# Nanobody mutations against a putative phage phosphohydrolase

The starting design is a 122-residue nanobody modelled against a putative metal-dependent phosphohydrolase from an unclassified Caudoviricetes phage. All structures and binding effects described here are computed, not measured.

Target sequence: MTQHYPLFWKWAHRFLSINNGQELYLLYTEPHRFYHNIDHIERLLGLMEEHVTNVDGRVLDILAAAILFHDAAYYINSKHNEELSAAYGAGKLRNQFNSSELNLLERIILATKSHTHSKWDHYLSLPMKAMLDFDLWDIGSDWNTFYQNTVKIRAEFGNVPTEEFARGRRAFFQTLLDSPRIFREFTDREEQARANLVREYDLLASDTFRKDLDTAAFQLRVSPK

Starting nanobody: QVQLVESGGGLVQAGGSLRLSCAASGSISSFNDIGWYRQAPGKQRELVAVILNDGKRPYADSVEGRSTISSDNAKNTVYLQLSSLKPEDTAVYYCNAAVVYGGGHGIGDDYWGQGTQVTVSS

Computed backbone of the complex, before any changes:
């Protein structure tokens, strides 16, 4: 069990009791989570360890803790997931970080909501920029990976009607495409990400694509895990 | 256009209780989430309690065990009952309602009230 997701457990054991670490693990392994799950957390911790180098160890601790908790609350069709995740994380980490550090941790988690409120990008600290880049990292993947992640997200929202899902996803893509840049600190994926977003934005207008997406997502939901 | 109006704030002694109300101009059952935030001077606005679209009612750790969020759909009103009040609970309390457009990307609308002041004296 702990040999699966070694980065999750490495960082969880640093900040959390055994019981609190197990509680967090169970949240990220809930059966409705196809994308926003333990694999997502493990990937982001991997990106942090690879890309965030030569920083103060306490800054790295705060970023790792923010990654661990940023999707802890994940309620389908809620606008308050980031606030709930921040509150949950601050509560569990109260004895590990002082009030200033908890404030930064909460701001990092809340920033993962900020693609609709990015007017402060100029003033964002390194851990905030890194978190935002890592949370969007996969949109800069090759097309097949991008599409497979779309299938996973569609499966998470399986009870949302097809047209509503397509409309929401296209609106989200438009907010990213309207920004002068998607990535803030680690920018090599910018061109590929924009290409993927434009491509799927156009495909989501197609009845055939939406139907194929629904079929793939349904097959994912009914498959054993 | 949805309007939210908070009421029930005021001055209260430590250890006391208050009930805040948020009256909506339309049906509260049409929102995905509805709940309460607060902002103390010099601090960020923080979640207090929310009623989620599946009926769950998470609370911030700072008020858990001392607060109850509830709704009356017939009156289009959401309530926050606070008890065992502490000076640290002094803040402007805001009602928030949200609509999500689907797709899980945080796209949707937020509606905020103007706030009601709660002051807890020691």
């Amino acid at each position: 069990m702990t040999q699966h997701y070694p980065l999750f457990w490495k960082w969880a054991h640093r900040f959390l009791s055994i019981n609190n670490g197990q509680e967090l693990y169970l949240l990220y392994t809930e059966p409705h989570r196809f994308y926003h799950n333990i694999d997502h957390i493990e990937r982001l911790l991997g990106l942090m360890e690879e890309h965030v180098t030569n920083v103060d160890g306490r800054v790295l601790d705060i970023l790792a803790a923010a990654i661990l908790f940023h999707d802890a609350a994940y309620y389908i069709n809620s606008k308050h997931n980031e606030e709930l995740s921040a509150a949950y994380g601050a509560g569990k980490l109260r004895n590990q970080f002082n009030s200033s550090e908890l404030n930064l941790l909460e701001r990092i988690i809340l920033a993962t909501k900020s693609h609709t409120h990015s007017k402060w990008d100029h003033y964002l600290s390194l851990p905030m920029k890194a978190m935002l880049d890592f949370d969007l990292w996969d949109i800069g993947s090759d097309w097949n990976t991008f599409y497979q992640n779309t299938v996973k997200i569609r499966a998470e929202f399986g009870n949302v009607p097809t047209e509503e899902f397509a409309r929401g996803r296209r609106a989200f893509f438009q907010t990213l495409l309207d920004s002068p840049r998607i990535f803030r600190e680690f920018t090599d994926r910018e061109e590929q990400a924009r290409a993927n977003l434009v491509r799927e934005y156009d495909l989501l207008a197609s009845d055939t694509f939406r139907k194929d997406l629904d079929t793939a997502a349904f097959q994912l939901r009914v498959s054993p895990k | 256009q949805v309007q939210l109006v908070e009421s029930g704030g005021g001055l209260v002694q430590a250890g006391g209780s208050l009930r805040l109300s948020c009256a909506a101009s339309g049906s509260i059952s049409s929102f995905n989430d509805i709940g309460w935030y607060r902002q103390a001077p010099g601090k960020q606005r923080e979640l207090v309690a929310v009623i989620l679209n599946d009926g769950k009612r998470p609370y911030a750790d700072s008020v858990e065990g001392r607060s109850t969020i509830s709704s009356d759909n017939a009156k289009n009103t959401v309530y926050l009952q606070l008890s065992s009040l502490k000076p640290e609970d002094t803040a402007v309390y805001y009602c928030n309602a949200a609509v999500v457009y689907g797709g899980g990307h945080g796209i949707g609308d937020d509606y905020w009230g103007q706030g009601t002041q709660v002051t807890v004296s020691s």

Residues are numbered sequentially along each chain, not by an antibody scheme. The nanobody's CDRs and framework surround the target's Tyr75–His80 loop and the adjoining helix, where binder Asp61 forms a salt bridge with target Arg94. CDR3 also reaches a helix bearing target Arg169, Ala171 and Phe172. Each candidate is made from and compared with the reference, the best design so far.

## I107A and D110E

In CDR3, Ile107 packs against target Ala171 and Phe172, and Asp110 against target Lys79. With I107A and D110E, the candidate is a poorer predicted binder. Glu110 keeps the lysine contact, but Ala107 rests on target Gly168 instead, and binder Asn32 and His105 also lose contacts. Reduced hydrophobic coverage is a plausible cause, although neither mutation is tested alone.

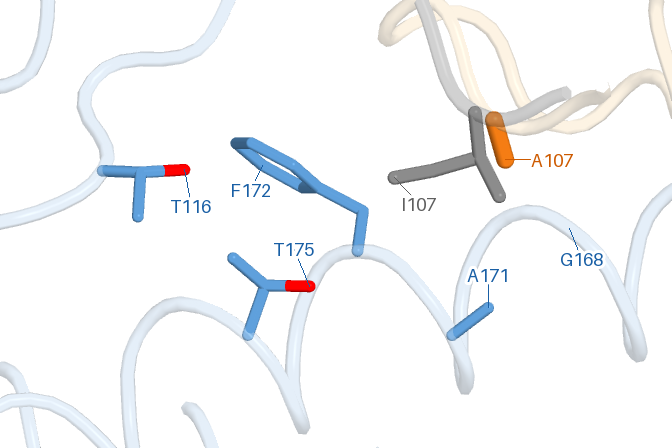
I107A near target Gly168, Ala171 and Phe172, with the old side chain in gray, the new one in orange and the target's residues in blue. Each close-up shows one of several predicted models, with close polar atoms joined by dashes; only those that persist from model to model count as bonds in the text.

## Y101T

Y101T replaces a CDR3 tyrosine that only grazes target Glu164 and Gly168. The predicted effect is negative. Threonine grazes the same residues, so the contacts do not explain the loss.

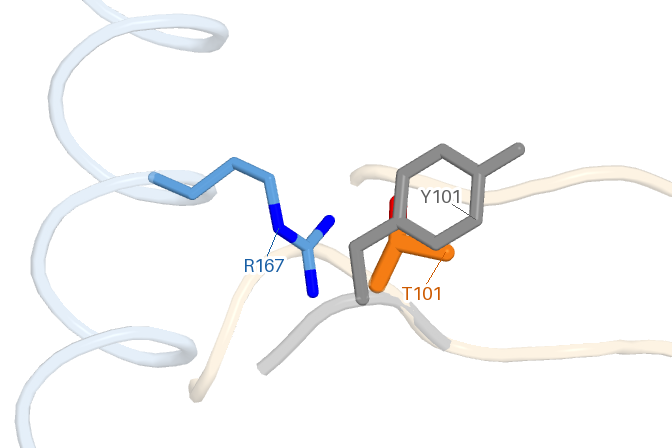
Y101T with target Arg167.

## D33S

D33S shortens a CDR1 aspartate that hydrogen-bonds to target Ser78, His80 and the Lys79 backbone. Predicted binding is essentially unchanged, and the reference stays. Serine hardly reaches target His80, and binder Asn32 loses its bond to the target Asn77 backbone. However, binder Asn53 now bonds to that asparagine and binder Pro58 packs against target Tyr75, which may compensate.

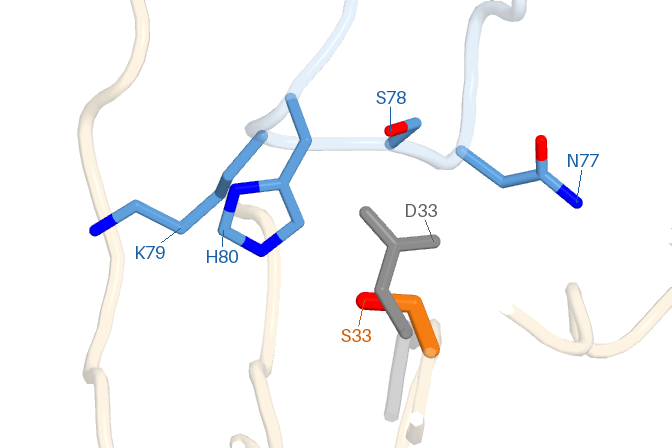
D33S beside target Ser78, Lys79 and His80.

## P58G

Pro58 of CDR2 lies against target Leu84, and P58G removes its ring. The modelled interface deteriorates. No reliable pose emerges, perhaps because glycine gives up both nonpolar contact and backbone rigidity.

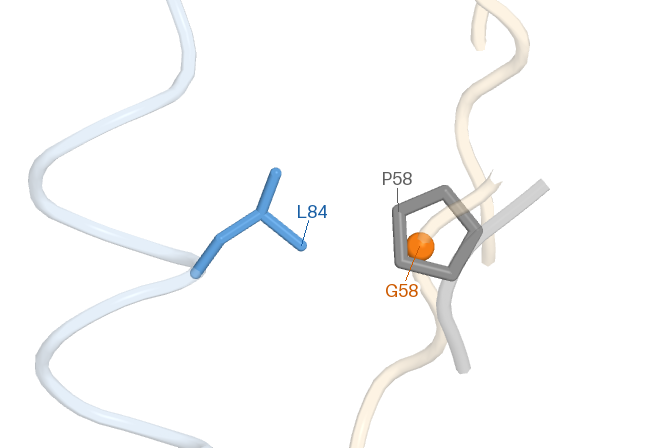
P58G beside target Leu84.

## Y101D and G108R

Y101D and G108R add charges to CDR3, where Tyr101 skims target Glu164 and Gly168, and Gly108 skims target Lys79. This candidate is a far poorer predicted binder. Its placement is uncertain. Each new charge could meet a like charge on the target, but the two effects cannot be separated.

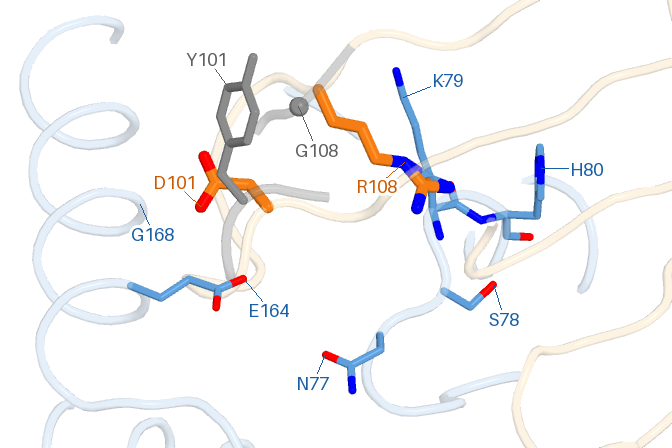
Y101D and G108R near target Lys79, Glu164 and Gly168.

## L52M

L52M puts a longer, more flexible side chain in CDR2, where Leu52 packs against target Tyr75 and Leu84. The predicted effect is negative. The model settles on no dependable pose, leaving no contacts to explain why.

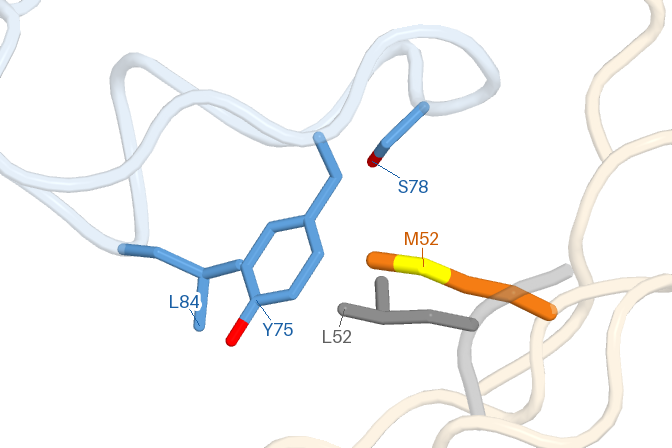
L52M near target Tyr75, Ser78 and Leu84.

## G102H

G102H adds an imidazole ring to CDR3, where Gly102 makes only glancing contact with target Asn77, Val160, Glu164 and Gly168. The modelled interface improves, and this candidate becomes the reference.

His102 hydrogen-bonds to target Asn77, Glu164 and the Ile76 backbone, while packing against target Phe157, Val160 and Glu164. Histidine probably suits this mixed pocket because its flat ring offers both a packing surface and polar nitrogens. Elsewhere, binder Leu52 and Asn53 gain contacts with the target loop, while binder Asn32, Asp33 and His105 lose some of their interactions.

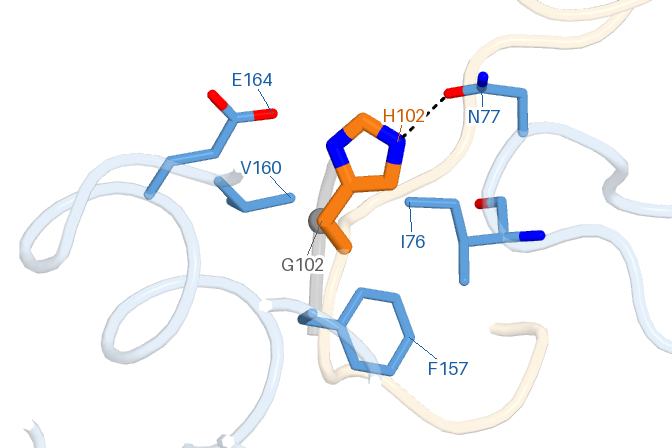
G102H among target Ile76, Asn77, Phe157, Val160 and Glu164.

## D54L

Asp54 of CDR2 lies just within reach of target Asn77, and D54L makes it hydrophobic. The predicted effect is strongly negative. Leucine finds no stable partner, and neighbouring Asn53 and Leu52 lose contacts with target Asn77 and Ser78, respectively. Although hydrogen bonds appear elsewhere, the aspartate may be needed to hold this turn in shape.

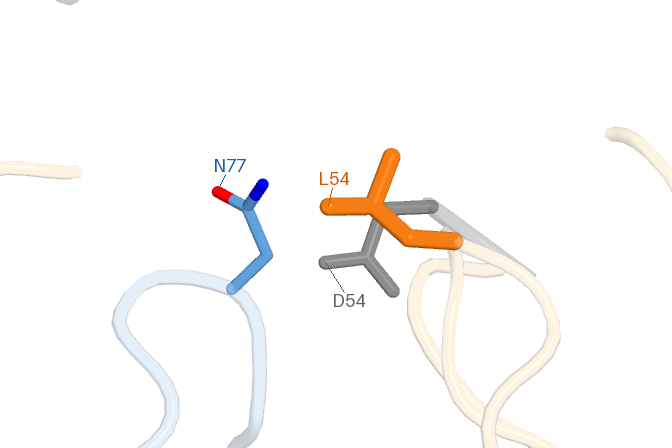
D54L near target Asn77.

## A98Q

A98Q enlarges a CDR3 alanine that sits against target Lys79. The modelled interface deteriorates sharply. No trustworthy pose is found, possibly because there is too little room for glutamine.

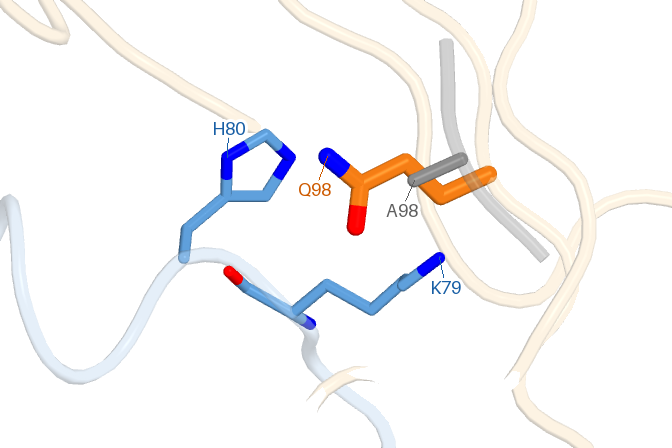
A98Q beside target Lys79 and His80.

## L52M and V99I

Leu52 now packs against target Tyr75 and Ser78, while Val99 of CDR3 brushes target Lys79. Combining L52M and V99I gives a better predicted binder, and both mutations enter the reference.

Each new side chain keeps its predecessor's contacts. Binder Asp33 regains its bond to target His80, and binder Asp54 replaces Asn53 as a partner of target Asn77. Since L52M alone was unfavorable earlier, the difference could reflect Ile99, the presence of His102, or a combination.

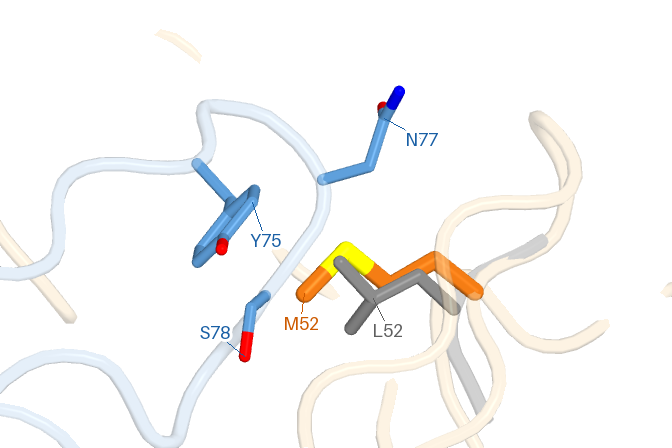
L52M near target Tyr75, Asn77 and Ser78.

## H102G

H102G removes the ring that links target Ile76 and Asn77 with Phe157, Val160 and Glu164. The result is a much poorer predicted binder. Glycine merely skirts the pocket, and binder Asp33 and Asp54 also lose contacts. This supports the inference that His102 anchors CDR3.

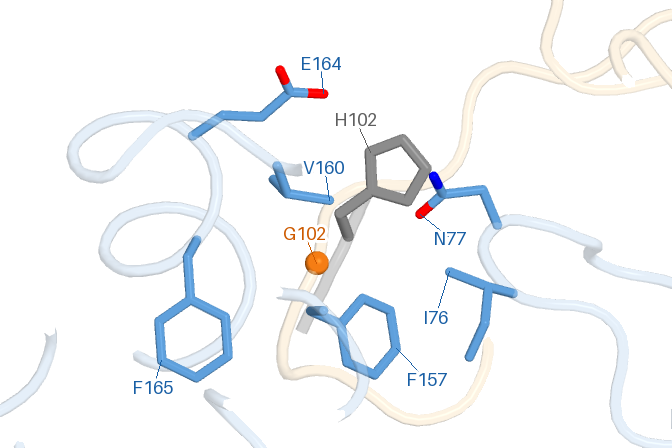
H102G among target Ile76, Asn77, Phe157, Val160 and Glu164.

## H102N

H102N substitutes an amide for the histidine that hydrogen-bonds to target Ile76, Asn77 and Glu164. The predicted effect is strongly negative. Asparagine still packs against target Phe157 and Val160 and bonds to Glu164, but the bonds to Ile76 and Asn77 disappear, as does binder Asp54's bond to the latter. Bridging both sides of the pocket appears to matter more than simply occupying it.

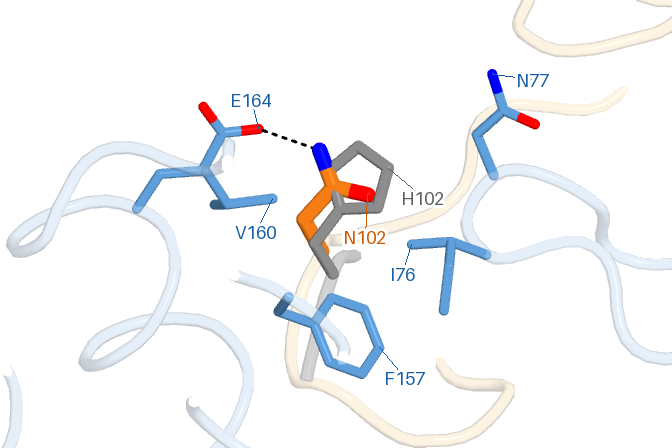
H102N among target Ile76, Asn77, Phe157, Val160 and Glu164.

## I107L

I107L shifts the branch point of the side chain resting on target Ala171 and Phe172. The modelled interface improves, and the mutation is carried forward. Leucine keeps those contacts and also reaches target Thr175, while binder Val100 gains packing against target Asn77. Leucine's shape probably covers this helix face more fully.

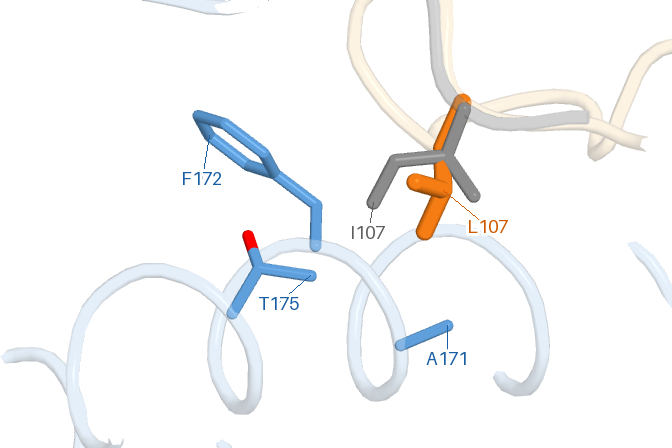
I107L beside target Ala171, Phe172 and Thr175.

## D33I

D33I replaces the aspartate bonded to target Ser78, His80 and the Lys79 backbone. The modelled interface deteriorates severely. The complex has no reliable pose. Because serine was tolerated in the starting design, the likely problem is a bulky nonpolar group against a polar loop, more than the lost charge.

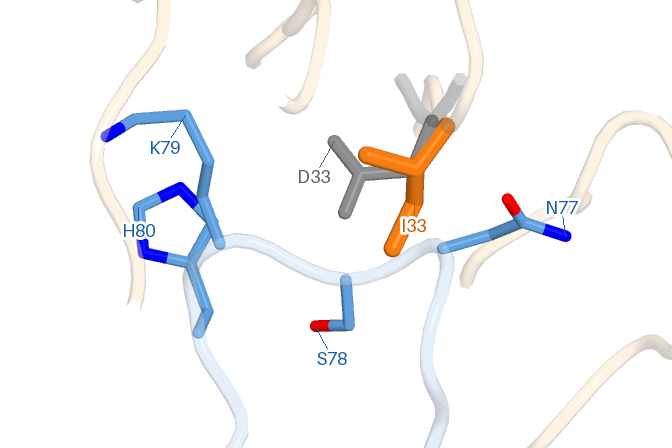
D33I beside target Asn77, Ser78, Lys79 and His80.

## H102G and L107G

H102G and L107G strip CDR3 of the histidine in the pocket beside target Asn77 and the leucine on target Ala171, Phe172 and Thr175. This candidate is a far poorer predicted binder. The model cannot place it with confidence. H102G was already strongly unfavorable alone, so the share due to L107G is unknown.

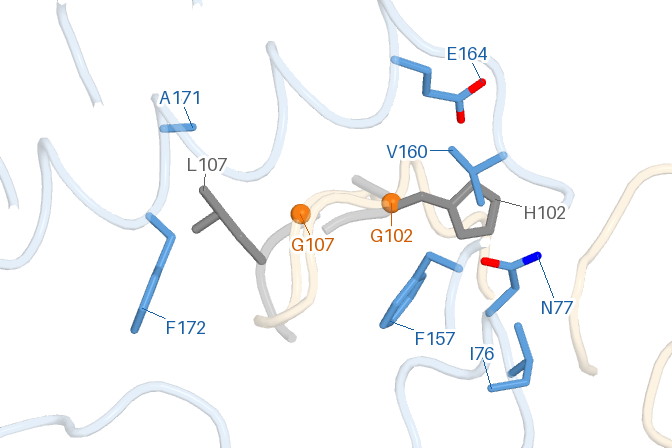
H102G and L107G near target Asn77, Phe157, Glu164, Ala171 and Phe172.

## The resulting design

The best design carries L52M, V99I, G102H and I107L. It has a confidently modelled interface and is a far better predicted binder than the starting nanobody.

Final sequence: QVQLVESGGGLVQAGGSLRLSCAASGSISSFNDIGWYRQAPGKQRELVAVIMNDGKRPYADSVEGRSTISSDNAKNTVYLQLSSLKPEDTAVYYCNAAIVYHGGHGLGDDYWGQGTQVTVSS

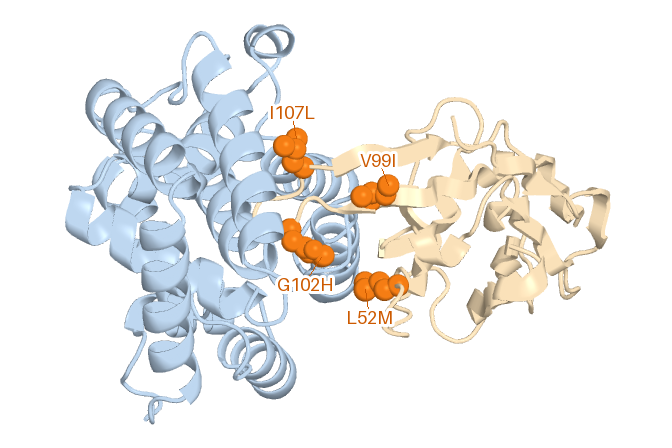
The final complex, with the target in pale blue, the binder in pale orange and the side chains that differ from the start as orange spheres.

## What the target asks of a binder

The predictions favor histidine at binder position 102, joining the target's Ile76–Asn77 segment to Glu164 while packing against Phe157 and Val160. At binder position 107 they favor leucine, spread across target Ala171, Phe172 and Thr175.

Around target Ser78–His80, they favor a small polar residue at binder position 33 and alanine at 98. Binder Tyr37 and Asn96 also bond to target His80, and binder Asp61 pairs with target Arg94, although these positions are untested. Binder Pro58, against target Tyr75 and Leu84, is worth keeping, as are Asp54 and Tyr101 despite their sparse contacts. Met52 is favored only in the company of Ile99 and His102.

The predictions disfavor glycine or asparagine at binder position 102, bulky hydrophobic residues at 33 and 54, glutamine at 98, glycine at 58, and the pairing of Asp101 with Arg108, which risks placing like charges across the interface.